A glutamate ringed by binder arginines marked the site on the target, ribose 5-phosphate isomerase B. It lay on a largely helical surface, with aspartates to one side and a tyrosine and leucines to the other. The starting design, a 68-residue minibinder, faced this surface with its third helix and its C-terminal loop.

Target sequence: MSKKFYIATDHAGYAVKAYVKELVTNLGHEIIDLGPDSADRVDYPDFAKKCTEAVIANPGSFGILICGTGIGMSIAANKVSGIRAALCHDHYTAQLTRQHNDANVLCFGERVVGKGVIEDIIDAFASTEFEGGRHATRIGKIEAGCSFGADLG

Starting binder sequence: SMAALVRENPAALAEYRALLAEHGVEDVDLDGAAGETPEQRKIRRQMRRQLRRRLRAQGVDVRPYLFR

Backbone model:
């Protein structure tokens, strides 16, 4: 079944954006590029906001956020209620975050993972389904805690 | 590199040859060739994905070959 992805980066992640878009489309999925349109310096939280808002507005869709390390994108994305952003480093972390955490946003760092590892991460994240069961209960606890943080801030 | 994996691991070579037959092609540079067409790139990506999946199912650690 074809999935819908939104992608955004900062200036550090810009260079691999086209490659990631090609990987996703070669898997038969739709991908929408939310910017930036150049490698000029930008503030990563602005693009995390664009991507997470698109994901929230489109149930069943996914986000991909790339910066130098992926860490800033992960932090920023996880401030948004309903977003479960996972910083992934390899096939295993990308696979398990889908299986167990129902992550709807993938984060990684262009300076941390090479293109071969990026391919592996994308393949795993895009092809792995949530397992449900007891994991759904745990996600419910995460979502309740997000209300405490995001709504009060 | 994925080409190095095929050269160094007999199970990888066996799966590579099987995938060549399945795709109806005689040779594929798994790391990409200069002048690669879009159609060749699609087959290469499919074969790289299939090879990694099959080797993982056999317990082979492919990670060292993704960094190079």
């Amino acid at each position: 079944m074809s999935k819908k992805f939104y992608i955004a980066t900062d200036h550090a992640g810009y260079a691999v954006k086209a490659y990631v878009k090609e990987l996703v489309t070669n898997l038969g999925h739709e991908i929408i590029d939310l910017g930036p349109d150049s490698a000029d310096r930008v503030d990563y939280p602005d693009f995390a906001k664009k991507c997470t808002e698109a994901v929230i507005a489109n149930p069943g869709s996914f986000g991909i956020l790339i910066c130098g390390t992926g860490i800033g994108m992960s932090i920023a994305a996880n401030k948004v209620s309903g977003i479960r952003a996972a910083l992934c480093h390899d096939h295993y972390t990308a696979q398990l975050t889908r299986q167990h955490n129902d992550a709807n946003v993938l984060c990684f760092g262009e300076r941390v993972v090479g293109k071969g590892v990026i391919e592996d991460i994308i393949d795993a994240f895009a092809s792995t389904e949530f397992e449900g069961g007891r994991h759904a209960t745990r996600i419910g606890k995460i979502e309740a805690g997000c209300s405490f943080g995001a709504d009060l801030g | 590199s994925m080409a190095a994996l095929v050269r160094e691991n007999p199970a990888a070579l066996a799966e590579y040859r099987a995938l060549l037959a399945e795709h109806g092609v005689e040779d594929v540079d798994l790391d990409g060739a200069a002048g690669e067409t879009p159609e060749q790139r699609k087959i290469r990506r499919q074969m790289r994905r299939q090879l990694r999946r099959r080797l993982r199912a056999q317990g082979v650690d492919v990670r060292p070959y993704l960094f190079r």

All structures and effects described here came from computation, and none was measured experimentally. Each design carried one substitution in the binder and was compared with the template, meaning the best design up to that point.

## Design 1: R45Y

Binder R45, in helix 3, lay against target Y19, L23 and E119 and formed a salt bridge with that glutamate. The predicted consequence of R45Y for complex formation was a large gain, and this design became the template. Y45 kept those neighbours and added target E22, while binder R53 gained a hydrogen bond to target S127. An aromatic ring probably suited this partly nonpolar patch well enough to outweigh the lost salt bridge.

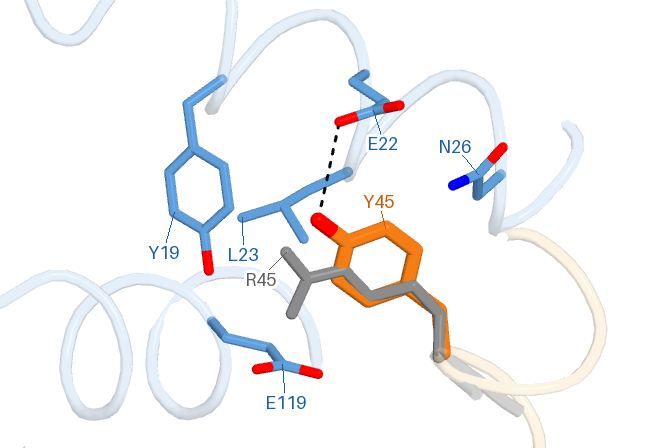
R45Y, with the old side chain in gray, the new one in orange, and target Y19, E22, L23, N26 and E119 in blue. In every panel, a dashed line is a polar contact in that particular model; the text goes by what most predictions agree on, which may be fewer bonds.

## Design 2: L66S

L66, in the binder's terminal loop, rested on target G116, V117 and D120. With L66S, the modelled complex seemed far more loosely bound, and leucine was retained. The variant could not be placed reliably on the target. A small polar serine presumably could not cover the surface that leucine had buried.

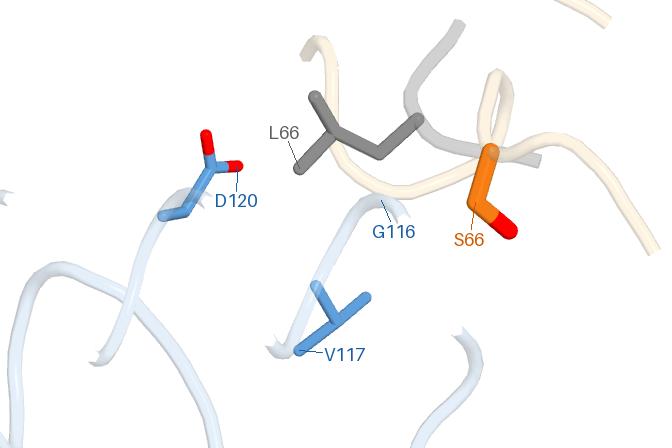
L66S beside target G116, V117 and D120.

## Design 3: R52W

Tryptophan replaced R52 of binder helix 3, which lay against target E119 and D120 and formed salt bridges with both and with D123. The template was predicted to remain by far the better binder. No dependable pose emerged for the variant, plausibly because a bulky neutral ring left the clustered carboxylates without their central positive charge.

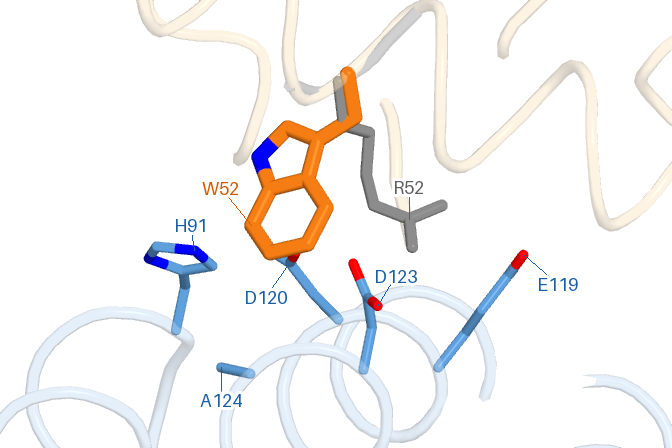
R52W overlaid on the template pose, with target H91, E119, D120, D123 and A124.

## Design 4: R49A

R49, in binder helix 3, contacted target L27 and D123 without forming a salt bridge. The computed change in binding for R49A was an increase, and the substitution was carried forward. A49 touched only D123. Binder K42 and Y45 gained contact with target N26, while binder R41 lost its salt bridge to target E22. Removing a long side chain may have let the helix settle differently against the target.

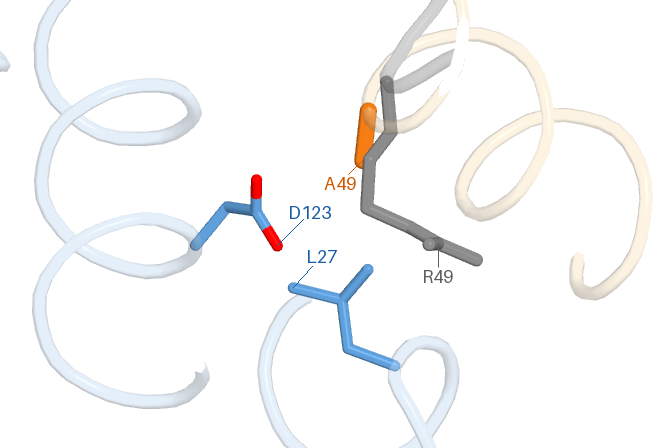
R49A with target L27 and D123.

## Design 5: A49T

The new binder A49, resting on target D123, was changed to threonine. This made essentially no difference to predicted complex formation, and alanine stayed. T49 only grazed target L27, E119 and D123. Binder Y45 exchanged its contacts with target E22 and N26 for Y19, and binder R41 regained its salt bridge to E22. These shifts may have offset one another.

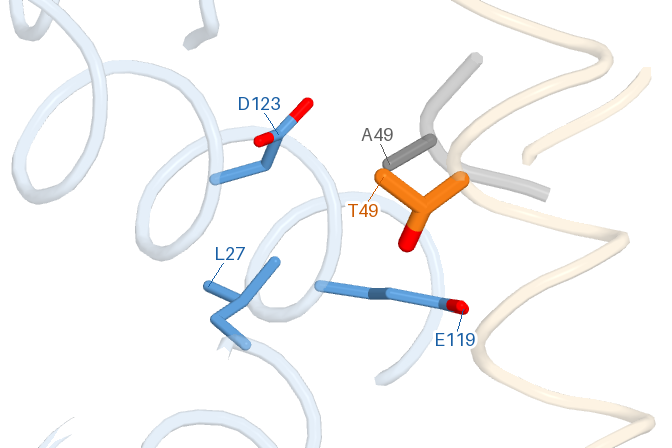
A49T near target L27, E119 and D123.

## Design 6: R41Q

R41 of binder helix 3 lay across target E22 and N26. With R41Q, the modelled complex seemed about as tightly bound, so the template was unchanged. Q41 preserved both contacts and formed a hydrogen bond to N26. A neutral polar side chain apparently served as well as a charged one at this end of the interface.

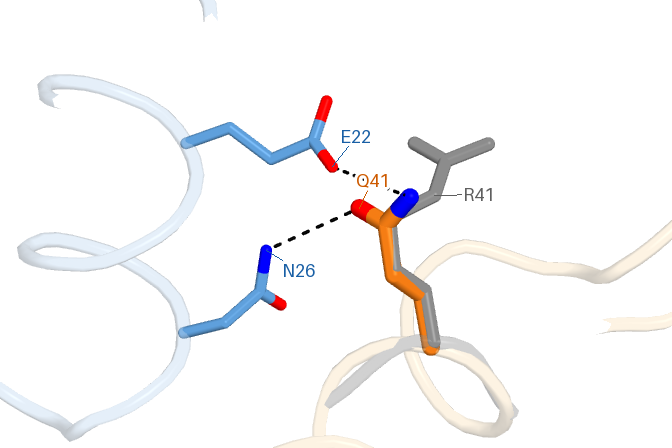
R41Q beside target E22 and N26.

## Design 7: R48V

Valine replaced binder R48, a helix 3 residue that formed a salt bridge with target E119. The template was expected to bind better than this variant and was kept. V48 scarcely reached E119, which suggested that a short neutral side chain could not make up for the lost charge pairing.

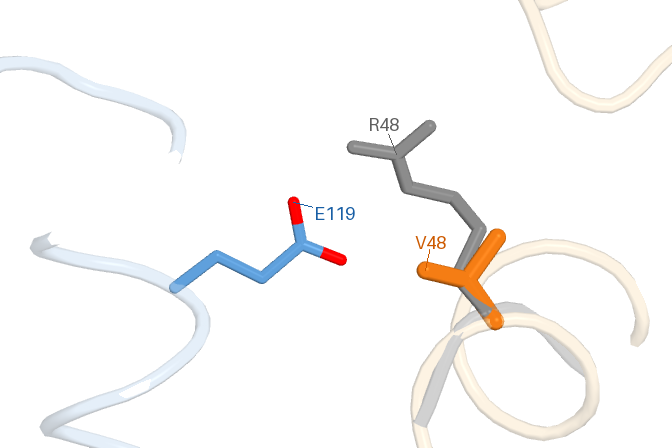
R48V with target E119.

## Design 8: L66V

Binder L66, the loop residue covering target G116, V117 and D120, was shortened to valine. Computed binding decreased, and the substitution was set aside. V66 touched the same residues, while at target E22 binder Y45 lost a hydrogen bond and binder R41 gained a salt bridge. The contacts did not clearly explain the decline, although valine may have fitted less closely.

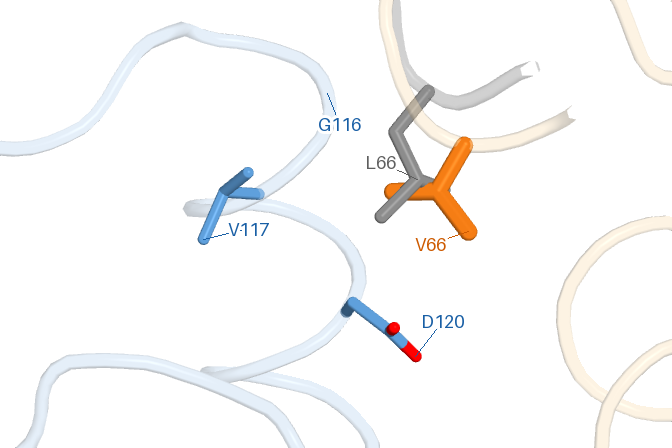
L66V against target G116, V117 and D120.

## Design 9: Y45H

In the template, Y45 of binder helix 3 contacted target E22, L23, N26 and E119 and was hydrogen-bonded to E22. Y45H had no appreciable consequence for predicted complex formation, and tyrosine was retained. H45 lay against E22, L23 and N26 and formed a hydrogen bond to N26. Binder Q46 also bonded to the N26 backbone, while binder L66 lost contact with target V117. Either ring thus appeared able to combine a flat packing face with a polar interaction.

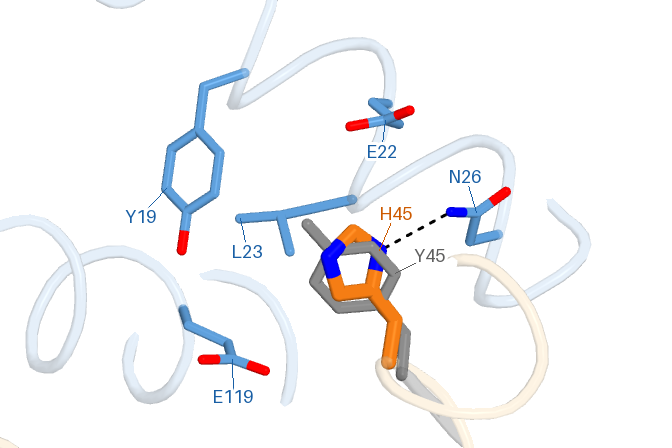
Y45H among target Y19, E22, L23, N26 and E119.

## Design 10: R53V

R53, in binder helix 3, formed a salt bridge with target D123. With R53V, the complex seemed much more loosely bound in the prediction, and the template stood. The variant had no trustworthy pose from which to read contacts. Loss of positive charge near the acidic surface and the low helix propensity of valine were both possible causes.

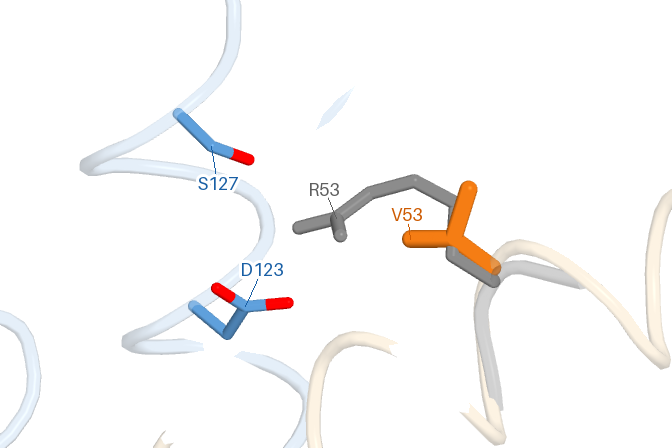
R53V overlaid on the template pose, with target D123 and S127.

## Design 11: R48Y

Binder R48, the helix 3 partner of target E119, was changed to tyrosine. The template was predicted to outperform this design by a wide margin and was kept. Despite its size, Y48 only brushed E119, so aromatic bulk appeared to be no substitute for the salt bridge.

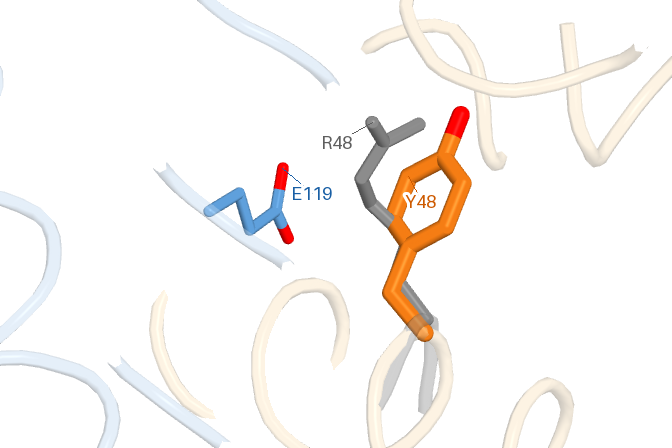
R48Y near target E119.

## Design 12: R48A

The same binder arginine, paired with target E119, was cut back to alanine. Computed binding fell steeply, and R48 again stayed. A48 made only marginal contact with E119. Neutral replacements of very different sizes had all ranked lower, pointing to the charge pair as the useful feature, although the contacts did not explain why valine cost less.

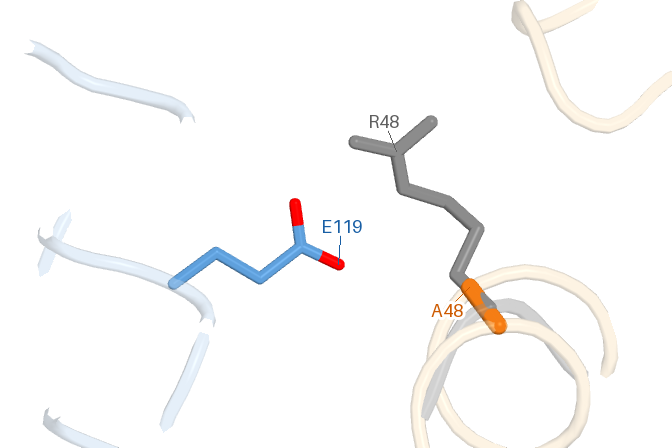
R48A beside target E119.

## Design 13: R56S

R56, further along binder helix 3, leaned on target H91 and formed a salt bridge with target D120. The predicted effect of R56S on complex formation was a large loss, and it was not adopted. S56 made no persistent contact with the target, most likely because it was too short to reach either partner.

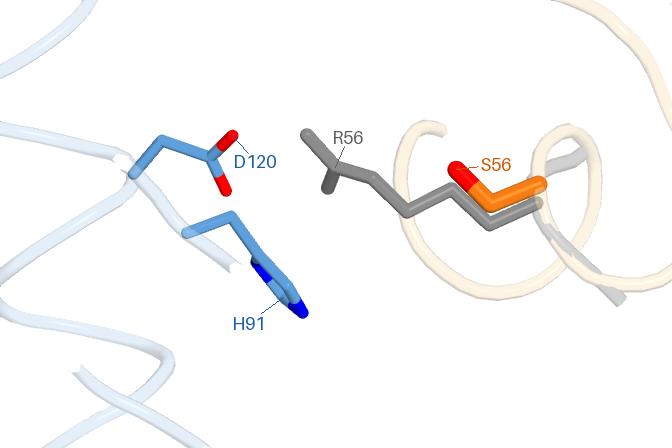
R56S with target H91 and D120.

## Design 14: Q46Y

Q46 of binder helix 3 only skimmed target N26. With Q46Y, the modelled complex seemed more loosely bound, and glutamine was kept. Y46 found no stable partner, and neighbouring Y45 lost its hydrogen bond to target E22 and its packing against E22 and N26, although binder R41 regained the E22 salt bridge. The added ring may have acted indirectly by disturbing Y45.

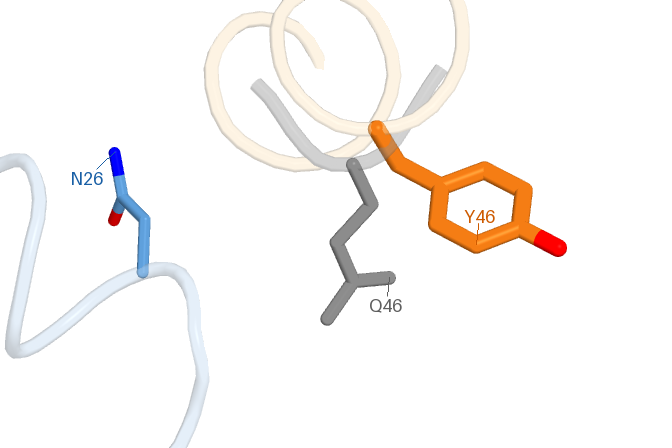
Q46Y near target N26.

## Design 15: R53K

Lysine replaced binder R53, which linked helix 3 to target D123 through a salt bridge. The variant was expected to roughly match the template, which remained in place. K53 had no lasting target contact, and binder L66 lost touch with target V117. Set beside R53V, this suggested that a flexible, helix-compatible cation mattered more here than a fixed salt bridge.

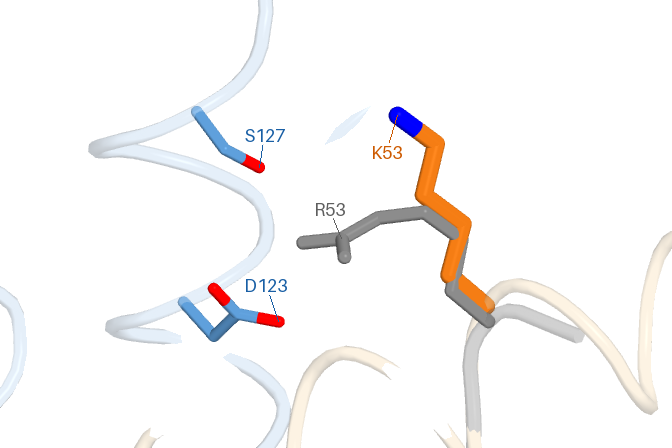
R53K with target D123 and S127.

## Design 16: R52Y

R52 of binder helix 3, which bridged to target E119, D120 and D123, was changed to tyrosine. The computed result was a large decrease in binding, and arginine was retained. As with tryptophan, the placement of the binder was uncertain. A phenolic hydroxyl probably could not stand in for a guanidinium group shared among neighbouring carboxylates.

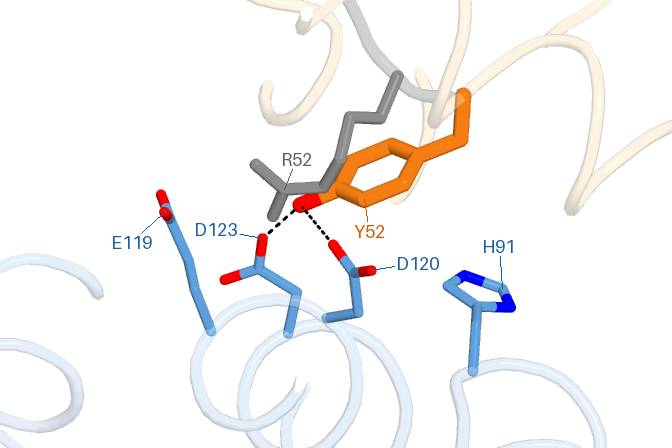
R52Y overlaid on the template pose, with target H91, E119, D120 and D123.

## Design 17: L66I

Binder loop residue L66, seated on target G116, V117 and D120, was exchanged for its isomer isoleucine. The consequence for predicted complex formation was a loss, so leucine stayed. I66 kept only the D120 contact. Binder Y45 lost its hydrogen bond to target E22, while binder R41 gained a salt bridge to E22 and binder Q46 a hydrogen bond to the target N26 backbone. Together with L66V, this implied that β-branched side chains fitted the patch less well than leucine.

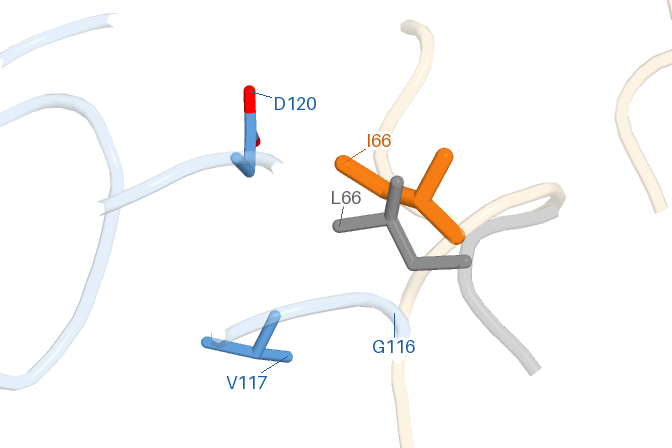
L66I beside target G116, V117 and D120.

## Design 18: F67E

F67, in the binder loop, had touched target V117 in the starting design but held no consistent contact in the template. With F67E, the modelled complex seemed more tightly bound, and this design became the template. The E67 backbone formed a hydrogen bond with the backbone of target G116, although its carboxylate lay near the like-charged target E119. Replacing an unengaged hydrophobic ring may have let the loop adopt this backbone pairing, which apparently outweighed any repulsion.

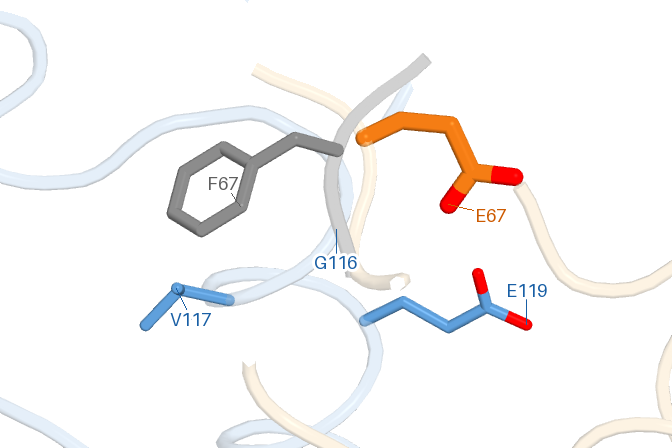
F67E with target G116, V117 and E119.

## Design 19: R56Y

Tyrosine replaced R56 of binder helix 3, which rested on target H91 and formed a salt bridge with target D120. The template was predicted to be the better binder and was kept. Y56 contacted both residues and formed a hydrogen bond to D120. Further away, binder R41 lost contact with target E22, and binder K42 and Y45 lost their hydrogen bonds to target N26 and E22, respectively. Tyrosine seemed to supply the reach that serine lacked, but a neutral hydrogen bond probably replaced the salt bridge only in part.

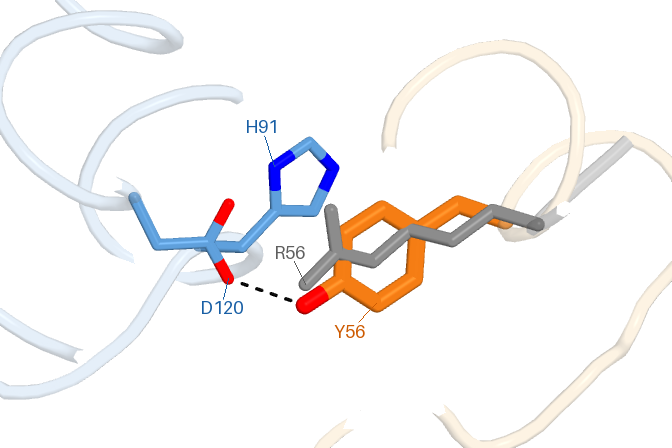
R56Y against target H91 and D120.

## The highest-ranked design

Design 18, which combined R45Y, R49A and F67E, was the best of the series. It was predicted to bind far better than the starting design, and its interface was modelled with confidence.

Final binder sequence: SMAALVRENPAALAEYRALLAEHGVEDVDLDGAAGETPEQRKIRYQMRAQLRRRLRAQGVDVRPYLER

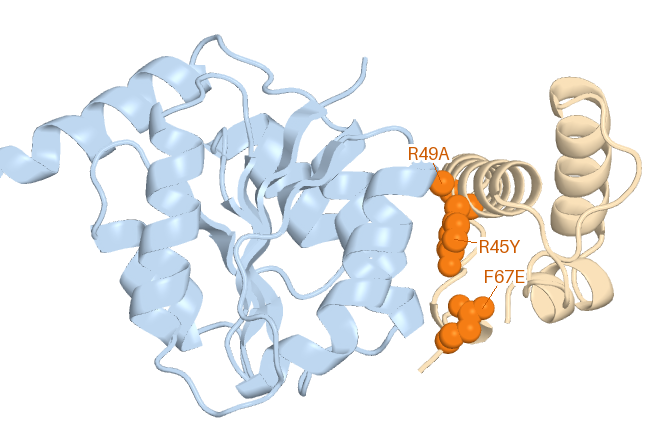
The whole final complex, with the target in pale blue, the binder in pale orange and the side chains that differ from the start as orange spheres.

## What the predictions favored

The predictions favored a row of positive side chains on binder helix 3 facing the target's acidic stretch. Binder R48 paired with target E119, R52 with E119 and D120, R53 with D123, and R56 with D120 while resting on H91. Arginine was preferred over every replacement tried at binder positions 48, 52 and 56, although lysine was not tested there. Position 53 accepted either arginine or lysine.

Towards target E22, L23 and N26, the models preferred a polar ring, tyrosine or histidine, at binder position 45, together with a small residue, alanine or threonine, at 49. Position 41 tolerated arginine or glutamine. In the binder loop, they favored leucine at 66 over target G116, V117 and D120, and glutamate rather than phenylalanine at 67, where the hydrogen bond came from the backbone. The choices to avoid, by these predictions, were neutral residues in the cationic row, arginine at 45 or 49, tyrosine at 46, and small polar or β-branched side chains at 66.